User: A phenylalanine on a loop stands out in this site on ribosome-binding factor A from Chloroflexota. How does the starting minibinder meet it?

Target: MNRRMDRVNMLVRQEISRILAVEMNDPRLSSLISITEVRTSRDLRSAKVYFSVFGDQDAKQDAQAALESAGGYIHRTMKRNLKLKFAPFLSFQLDESIEQGADMLDLIGRNPPRDLHDEAL

Starting binder: DEYIKKKAKKYARKLKKAAKIVRNTKDPKEKRIKRAYALKPLETLLFVFPNQTPKEIIEIKKLLQ

Co-folded model of the target and the binder:
């Protein structure tokens, strides 16, 4: 893990977020979708893109399907806008950590450590 | 430029609706989960539209408290 990979992950996260918010009008992407994390492979050939959705399970399923369907478009647009000779291929994965953090807080509510509350964000 | 402002306002309106849902959620566990989910698009609004700091952001933050 190094500063170069952190910058790559940040740039990919920022650009995908911008594409979703500004450049796309897909009605299946009408829900509030947020890119929460990007993990780009060391060879820069692939990136795992974690996303969250404010909504129910139907909204989450719709968002997953729409992102997978638009993956080629998002990839090409990102490559063009960042002026990359090679851009990582994207896979999209629902971010489950928000619900895991909430479940952890329930368990900890019986015996809470003092510092954990702010780290759950 | 005007197009970017329009997109930012649309995004902020969606987020305001989500924040109202959080405020109106009575079950404490569900409210905490929904608030955590709504904070992610607030973060997105701020970094995708950094020059758009409308009154809506202040209102959204208050609704999420």
């Amino acid at each position: 893990m190094n500063r170069r990979m952190d910058r790559v992950n940040m740039l990919v996260r920022q650009e995908i977020s911008r594409i979703l918010a500004v450049e796309m009008n897909d009605p299946r992407l009408s829900s509030l979708i947020s890119i929460t994390e990007v993990r780009t492979s060391r060879d820069l050939r692939s990136a795992k893109v974690y996303f969250s959705v404010f909504g129910d399970q139907d909204a989450k399923q719709d968002a997953q399907a729409a992102l997978e369907s638009a993956g080629g478009y998002i990839h090409r647009t990102m490559k063009r806008n960042l002026k990359l000779k090679f851009a990582p291929f994207l896979s999209f994965q629902l971010d489950e950590s928000i619900e895991q953090g909430a479940d952890m807080l329930d368990l900890i509510g019986r015996n809470p450590p003092r510092d954990l509350h702010d780290e759950a964000l | 430029d005007e197009y970017i402002k329009k997109k930012a306002k649309k995004y902020a309106r969606k987020l305001k609706k989500a924040a109202k849902i959080v405020r109106n959620t009575k079950d404490p566990k569900e409210k905490r989960i929904k608030r955590a989910y709504a904070l992610k698009p607030l973060e997105t609004l701020l970094f995708v539209f950094p020059n758009q700091t409308p009154k809506e952001i202040i209102e959204i933050k208050k609704l999420l408290q």

Reply: Every structure here is a computed model, and every binding outcome is a prediction drawn from it, not a measurement. That residue is target Phe54, surrounded by Ala18, Ile21 and Val22 from the binder's first helix and Lys34 and Ala38 from its second. Nearby, target Leu32 meets binder Tyr11, Lys14, Leu15 and Pro41. The second helix also reaches the target helices carrying Arg13 and Ile98.

User: With that binder as the reference, what does the first trial, A38M/P41I, do?

Reply: Predicted affinity falls. In the second helix, Met38 lies against target Phe54 as alanine does, while Ile41 keeps proline's contact with target Leu32 and adds Phe54. Binder Ile21 loses Phe54, however, so the added bulk may displace an existing partner. The reference stays.

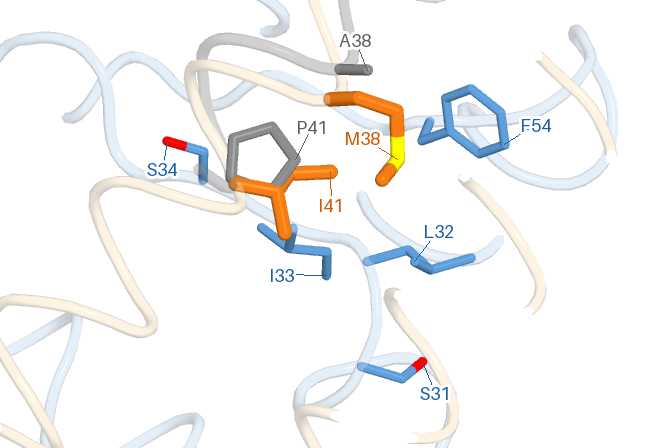
P41I and A38M near target Leu32, Ser34 and Phe54, with old side chains in gray, new ones in orange and target residues in blue. Each close-up shows one of several predicted models, with close polar atoms joined by dashes; the text goes by what most predictions agree on, which may be fewer bonds.

User: What about Y37L/F47M, in the same helix?

Reply: This is expected to be a stronger binder, and it becomes the reference. Leu37 still rests on target Ile98 and Glu99, without tyrosine's hydrogen bond to Glu99 or its contact with Ser52. Met47 keeps target Gln14 and leaves Ser17. Nonaromatic side chains may fit more easily, but neither mutation can be credited alone.

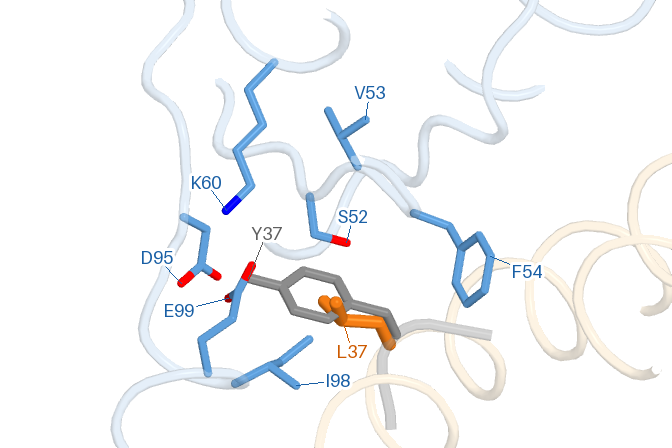
Y37L beside target Ser52, Phe54, Ile98 and Glu99.

User: How does K40L fare, a turn along from Leu37?

Reply: It scores far below the reference and is dropped. Lys40 lies against target Thr36 and Ile98, but the leucine variant cannot be placed reliably on the target, so there are no trustworthy new contacts to explain the fall.

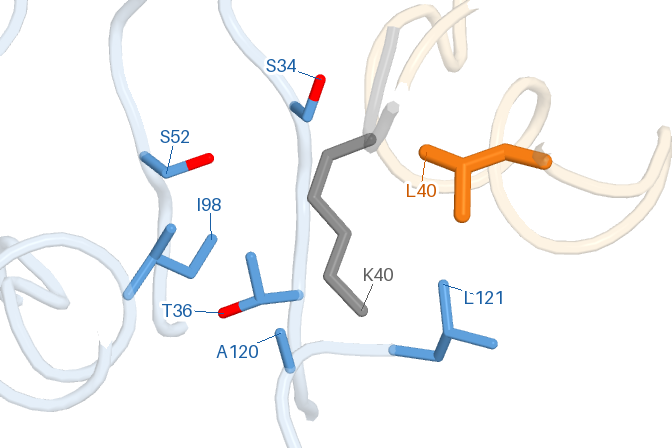
K40L, overlaid on the earlier design's pose, near target Ser34, Thr36 and Ile98.

User: And shortening a side chain with L37A?

Reply: Predicted affinity is about the same. Alanine only grazes target Phe54 and Ile98, whereas leucine sits against Ile98 and Glu99, suggesting that this packing adds little. Leu37 stays.

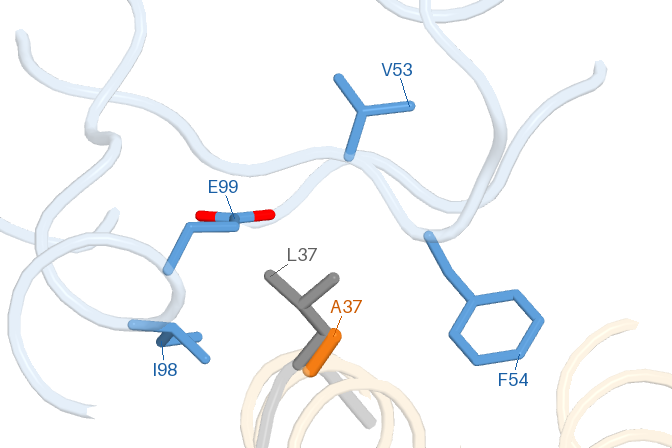
L37A with target Phe54, Ile98 and Glu99.

User: What does P41A do?

Reply: Predicted affinity rises, and Ala41 is carried forward. It preserves the contact with target Leu32 and adds a backbone hydrogen bond to target Ser34, on a strand. Proline lacks an amide hydrogen and can strain a helix, so removing it plausibly lets this stretch settle against the strand.

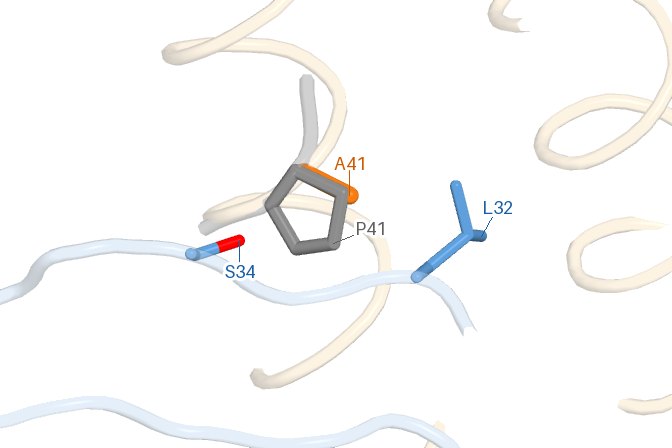
P41A next to target Leu32 and Ser34.

User: What about Y3H, at the start of the first helix?

Reply: It scores level with the reference and is not kept. Tyrosine hydrogen bonds to the backbone of target Val22, which histidine merely brushes. That peripheral bond appears dispensable.

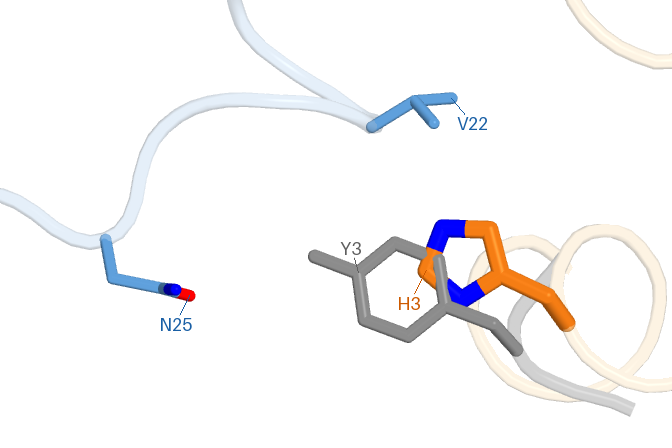
Y3H near target Val22 and Asn25.

User: Returning to position 41, how does A41N compare?

Reply: It is computed to be roughly neutral, so Ala41 remains. Asparagine holds on to target Leu32 but loses the backbone bond to Ser34. New contacts elsewhere, including binder Ala36 with target Ile98, may compensate, or the bond may matter less than being rid of proline.

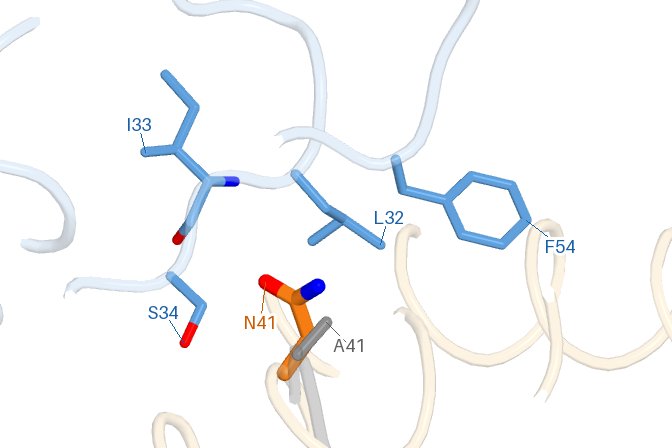
A41N among target Leu32, Ser34 and Phe54.

User: What happens with K7I/K29R/K40Q, across the first two helices?

Reply: Predicted affinity hardly moves, and the reference stands. Ile7 keeps target Val22 but cannot make lysine's hydrogen bond to Asn25. Arg29 retains the salt bridge to target Asp103 and adds one to Asp106. Gln40 removes a positive charge near target Arg13 and hydrogen bonds to Ser52. Gains and losses may cancel.

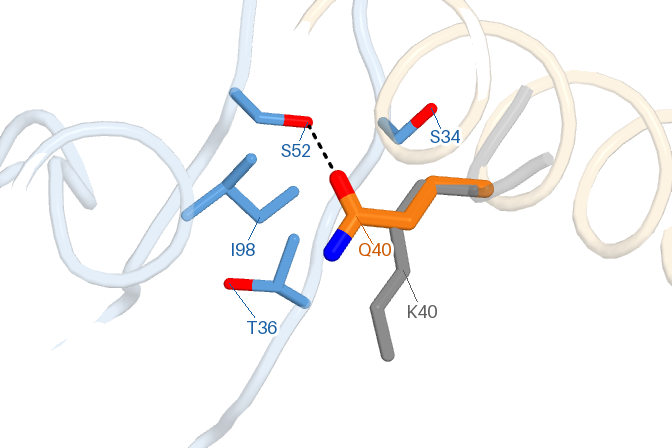
K40Q with target Ser34, Thr36, Ser52 and Ile98.

User: And A18W/K34I, one in each of those helices?

Reply: This is expected to be a much weaker binder and is discarded. Both positions still touch target Phe54, and Trp18 also reaches Leu32. Yet binder Ile21 loses Phe54, and binder Ala41 loses its bond to target Ser34. Tryptophan may overfill the space alanine occupies, though its effect cannot be separated from that of Ile34.

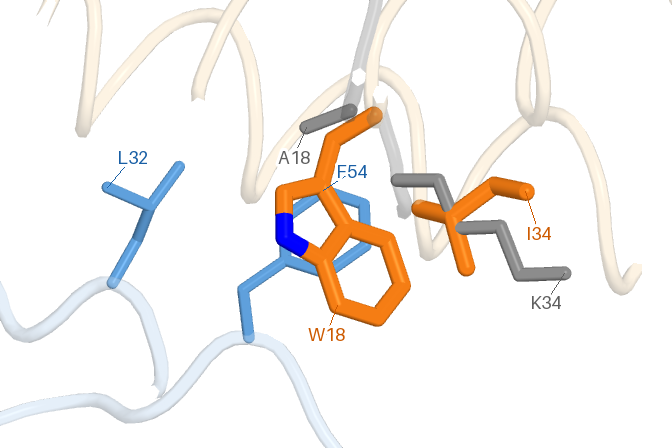
A18W and K34I around target Leu32 and Phe54.

User: How about K5D/R32A, which removes positive charge?

Reply: The pair scores about even with the reference and is not adopted. Position 5, in the first helix, has no lasting target contact either way. In the second, Ala32 gives up arginine's salt bridge to target Asp106 and only skims Ala102, so that bridge seems unnecessary.

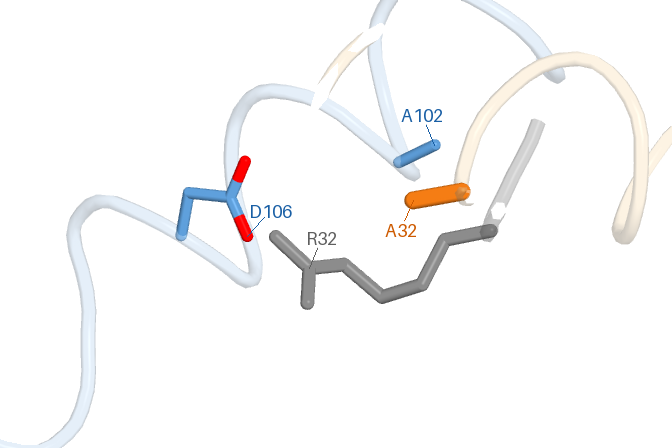
R32A beside target Ala102 and Asp106.

User: What does I33K do, next door?

Reply: Predicted affinity is essentially unchanged, and binder Ile33 stays. Lysine keeps the contact with target Glu99 but loses Ala102, and binder Ala41 loses its backbone bond. Lysine's long hydrocarbon stem may partly stand in for isoleucine.

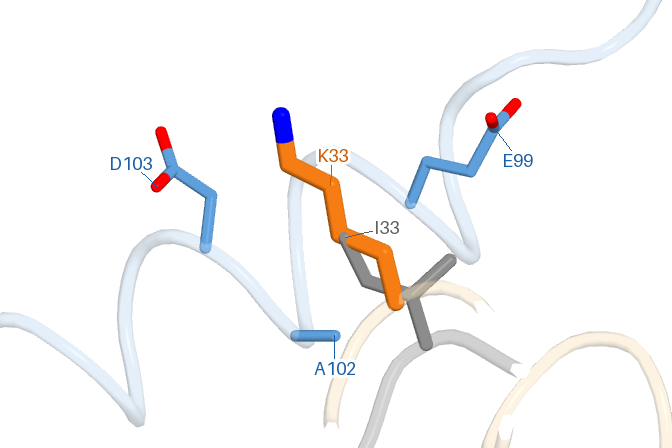
I33K near target Glu99, Ala102 and Asp103.

User: What is the outcome of A18M/L37F/K40S?

Reply: It is computed to be strongly unfavorable, so none of it is kept. Met18 adds target Leu32 to its Phe54 contact, and Phe37 spreads onto target Ser52 and Val53. Ser40 hydrogen bonds to target Ser34 but leaves Thr36. Meanwhile binder Val22 and Ala38 both lose Phe54. Crowding around that ring is a plausible cause, although no single mutation is isolated.

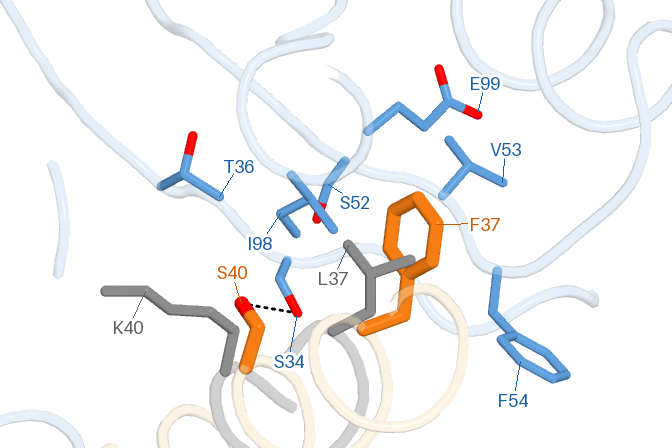
L37F and K40S with target Ser34, Ser52, Phe54 and Ile98.

User: And K14L/A41G/E43N?

Reply: The variant scores alongside the reference, which stays. In the first helix, Leu14 loses lysine's hydrogen bond to the backbone of target Ser30 and lies against Ser31 and Leu32. Gly41 keeps the bond to target Ser34 but has no side chain for Leu32. Asn43 turns the salt bridge with target Arg13 into a hydrogen bond. Each retains some interaction, which may explain the tolerance.

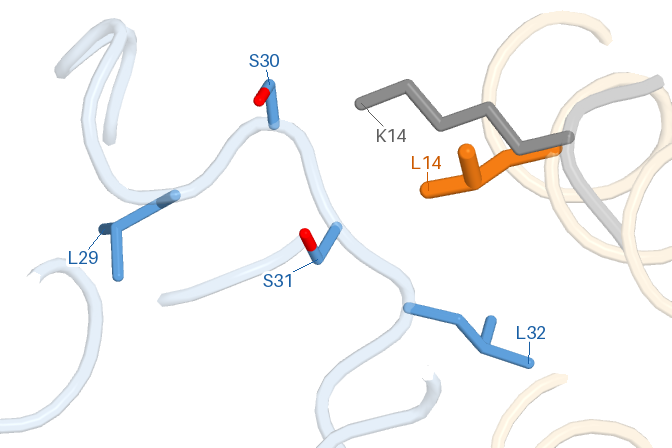
K14L beside target Ser30, Ser31 and Leu32.

User: What about introducing tyrosines with L15Y/M47Y?

Reply: Predicted affinity falls sharply, and both are dropped. Tyr15, in the first helix, meets target Leu32 as leucine does, while Tyr47 scarcely reaches target Gln14, methionine's partner. Rigid rings may fit poorly here, but the contacts do not account for so large a loss.

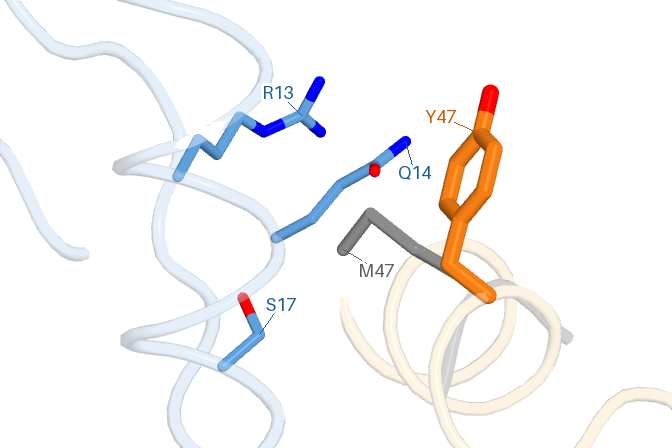
M47Y near target Arg13, Gln14 and Ser17.

User: How does K16I/K40L/K55E do, with a mutation in each helix?

Reply: It scores above the reference and replaces it. Leu40 keeps the backbone bond to target Ser34, trades Thr36 for hydrophobic Ile98, and removes the positive charge near target Arg13. Binder Ala36 also gains Ile98, while binder Arg32 loses its salt bridge. Positions 16 and 55 make no sustained target contact before or after.

K40L alone is strongly unfavorable in the earlier prediction, with Pro41 still present, so leucine's chemistry cannot be the whole explanation. Ala41 may let it sit differently, or the accompanying mutations may act through the binder's fold or overall charge.

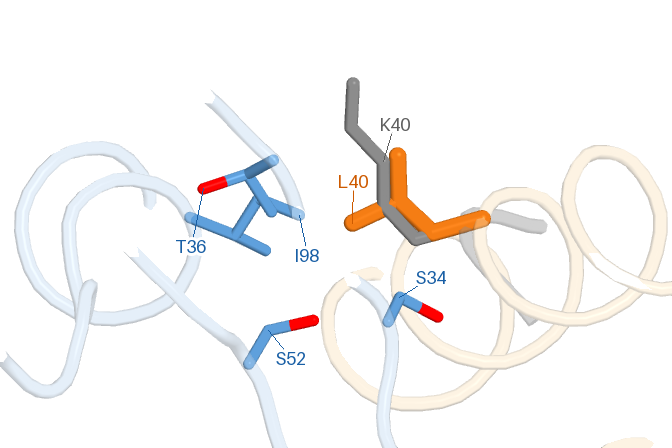
K40L among target Ser34, Thr36, Ser52 and Ile98.

User: What comes of K14L/L15P/A36M?

Reply: It is expected to be a far weaker binder and is set aside. Leu14 loses the bond to target Ser30, Pro15 nearly loses target Leu32, and Met36 meets target Ile98 as alanine does. Binder Ala38 also leaves target Phe54. Proline disrupting the first helix is the likeliest cause, since K14L appears in a neutral combination, but Met36 could contribute.

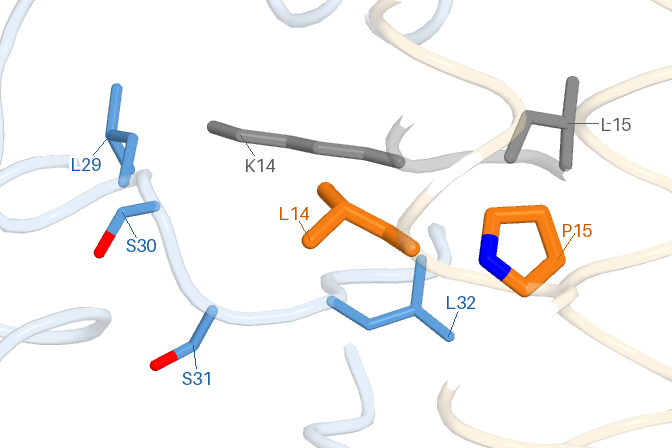
K14L and L15P with target Ser30, Ser31 and Leu32.

User: And I4L/K29V, near the starts of the first two helices?

Reply: Predicted affinity holds about steady, and the reference is retained. Leu4 makes only glancing contact with target Val22, where isoleucine fits closely. Val29 keeps target Asp106 but loses Ala102 and the salt bridge to Asp103. These outer contacts seem to contribute little.

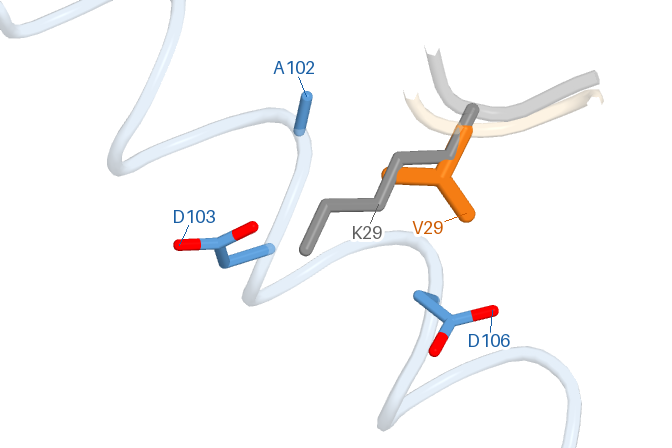
K29V near target Ala102, Asp103 and Asp106.

User: Which design comes out best overall?

Reply: The one carrying K16I/Y37L/K40L/P41A/F47M/K55E. It is expected to be a much stronger binder than the start, and its interface is modelled with confidence.

Final binder: DEYIKKKAKKYARKLIKAAKIVRNTKDPKEKRIKRALALLALETLLMVFPNQTPEEIIEIKKLLQ

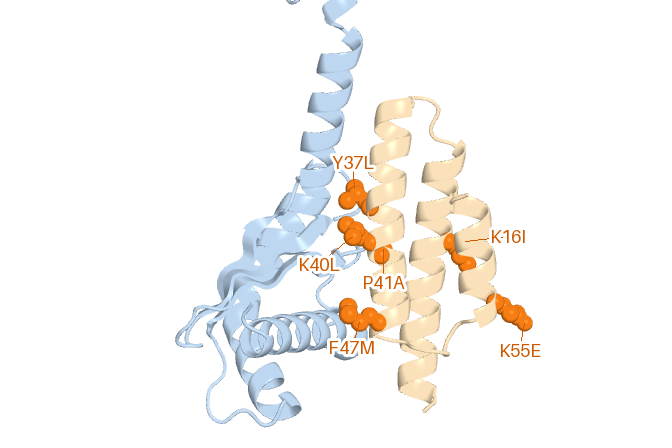
The whole final complex, with the target in pale blue, the binder in pale orange and side chains that differ from the start as orange spheres.

User: What does this target want from a binder?

Reply: The predictions favor a close, largely hydrophobic fit around target Phe54 and Leu32. Binder Ala18, Ile21, Val22, Lys34, Leu37 and Ala38 enclose the ring, while binder Tyr11, Lys14, Leu15 and Ala41 cover the leucine. Small side chains appear best at 18 and 38, since every combination enlarging either scores lower and costs a neighbor its Phe54 contact.

Beside target Ser34, they favor alanine over proline at binder position 41, the only gain traced to a single mutation, and asparagine does about as well. Leu40 suits target Ile98 in the company of Ala41, Ile16 and Glu55. Leu37 and Met47 are favored as a pair over the original aromatics, though alanine also serves at 37. Toward the edges, binder positions 3, 4, 7, 29, 32, 33 and 43 accept the substitutions tried, even when salt bridges are lost.

The predictions argue against extra bulk around target Phe54, tyrosines together at binder positions 15 and 47, and the combination placing proline at 15. They also warn against judging a mutation apart from its surroundings, as K40L shows.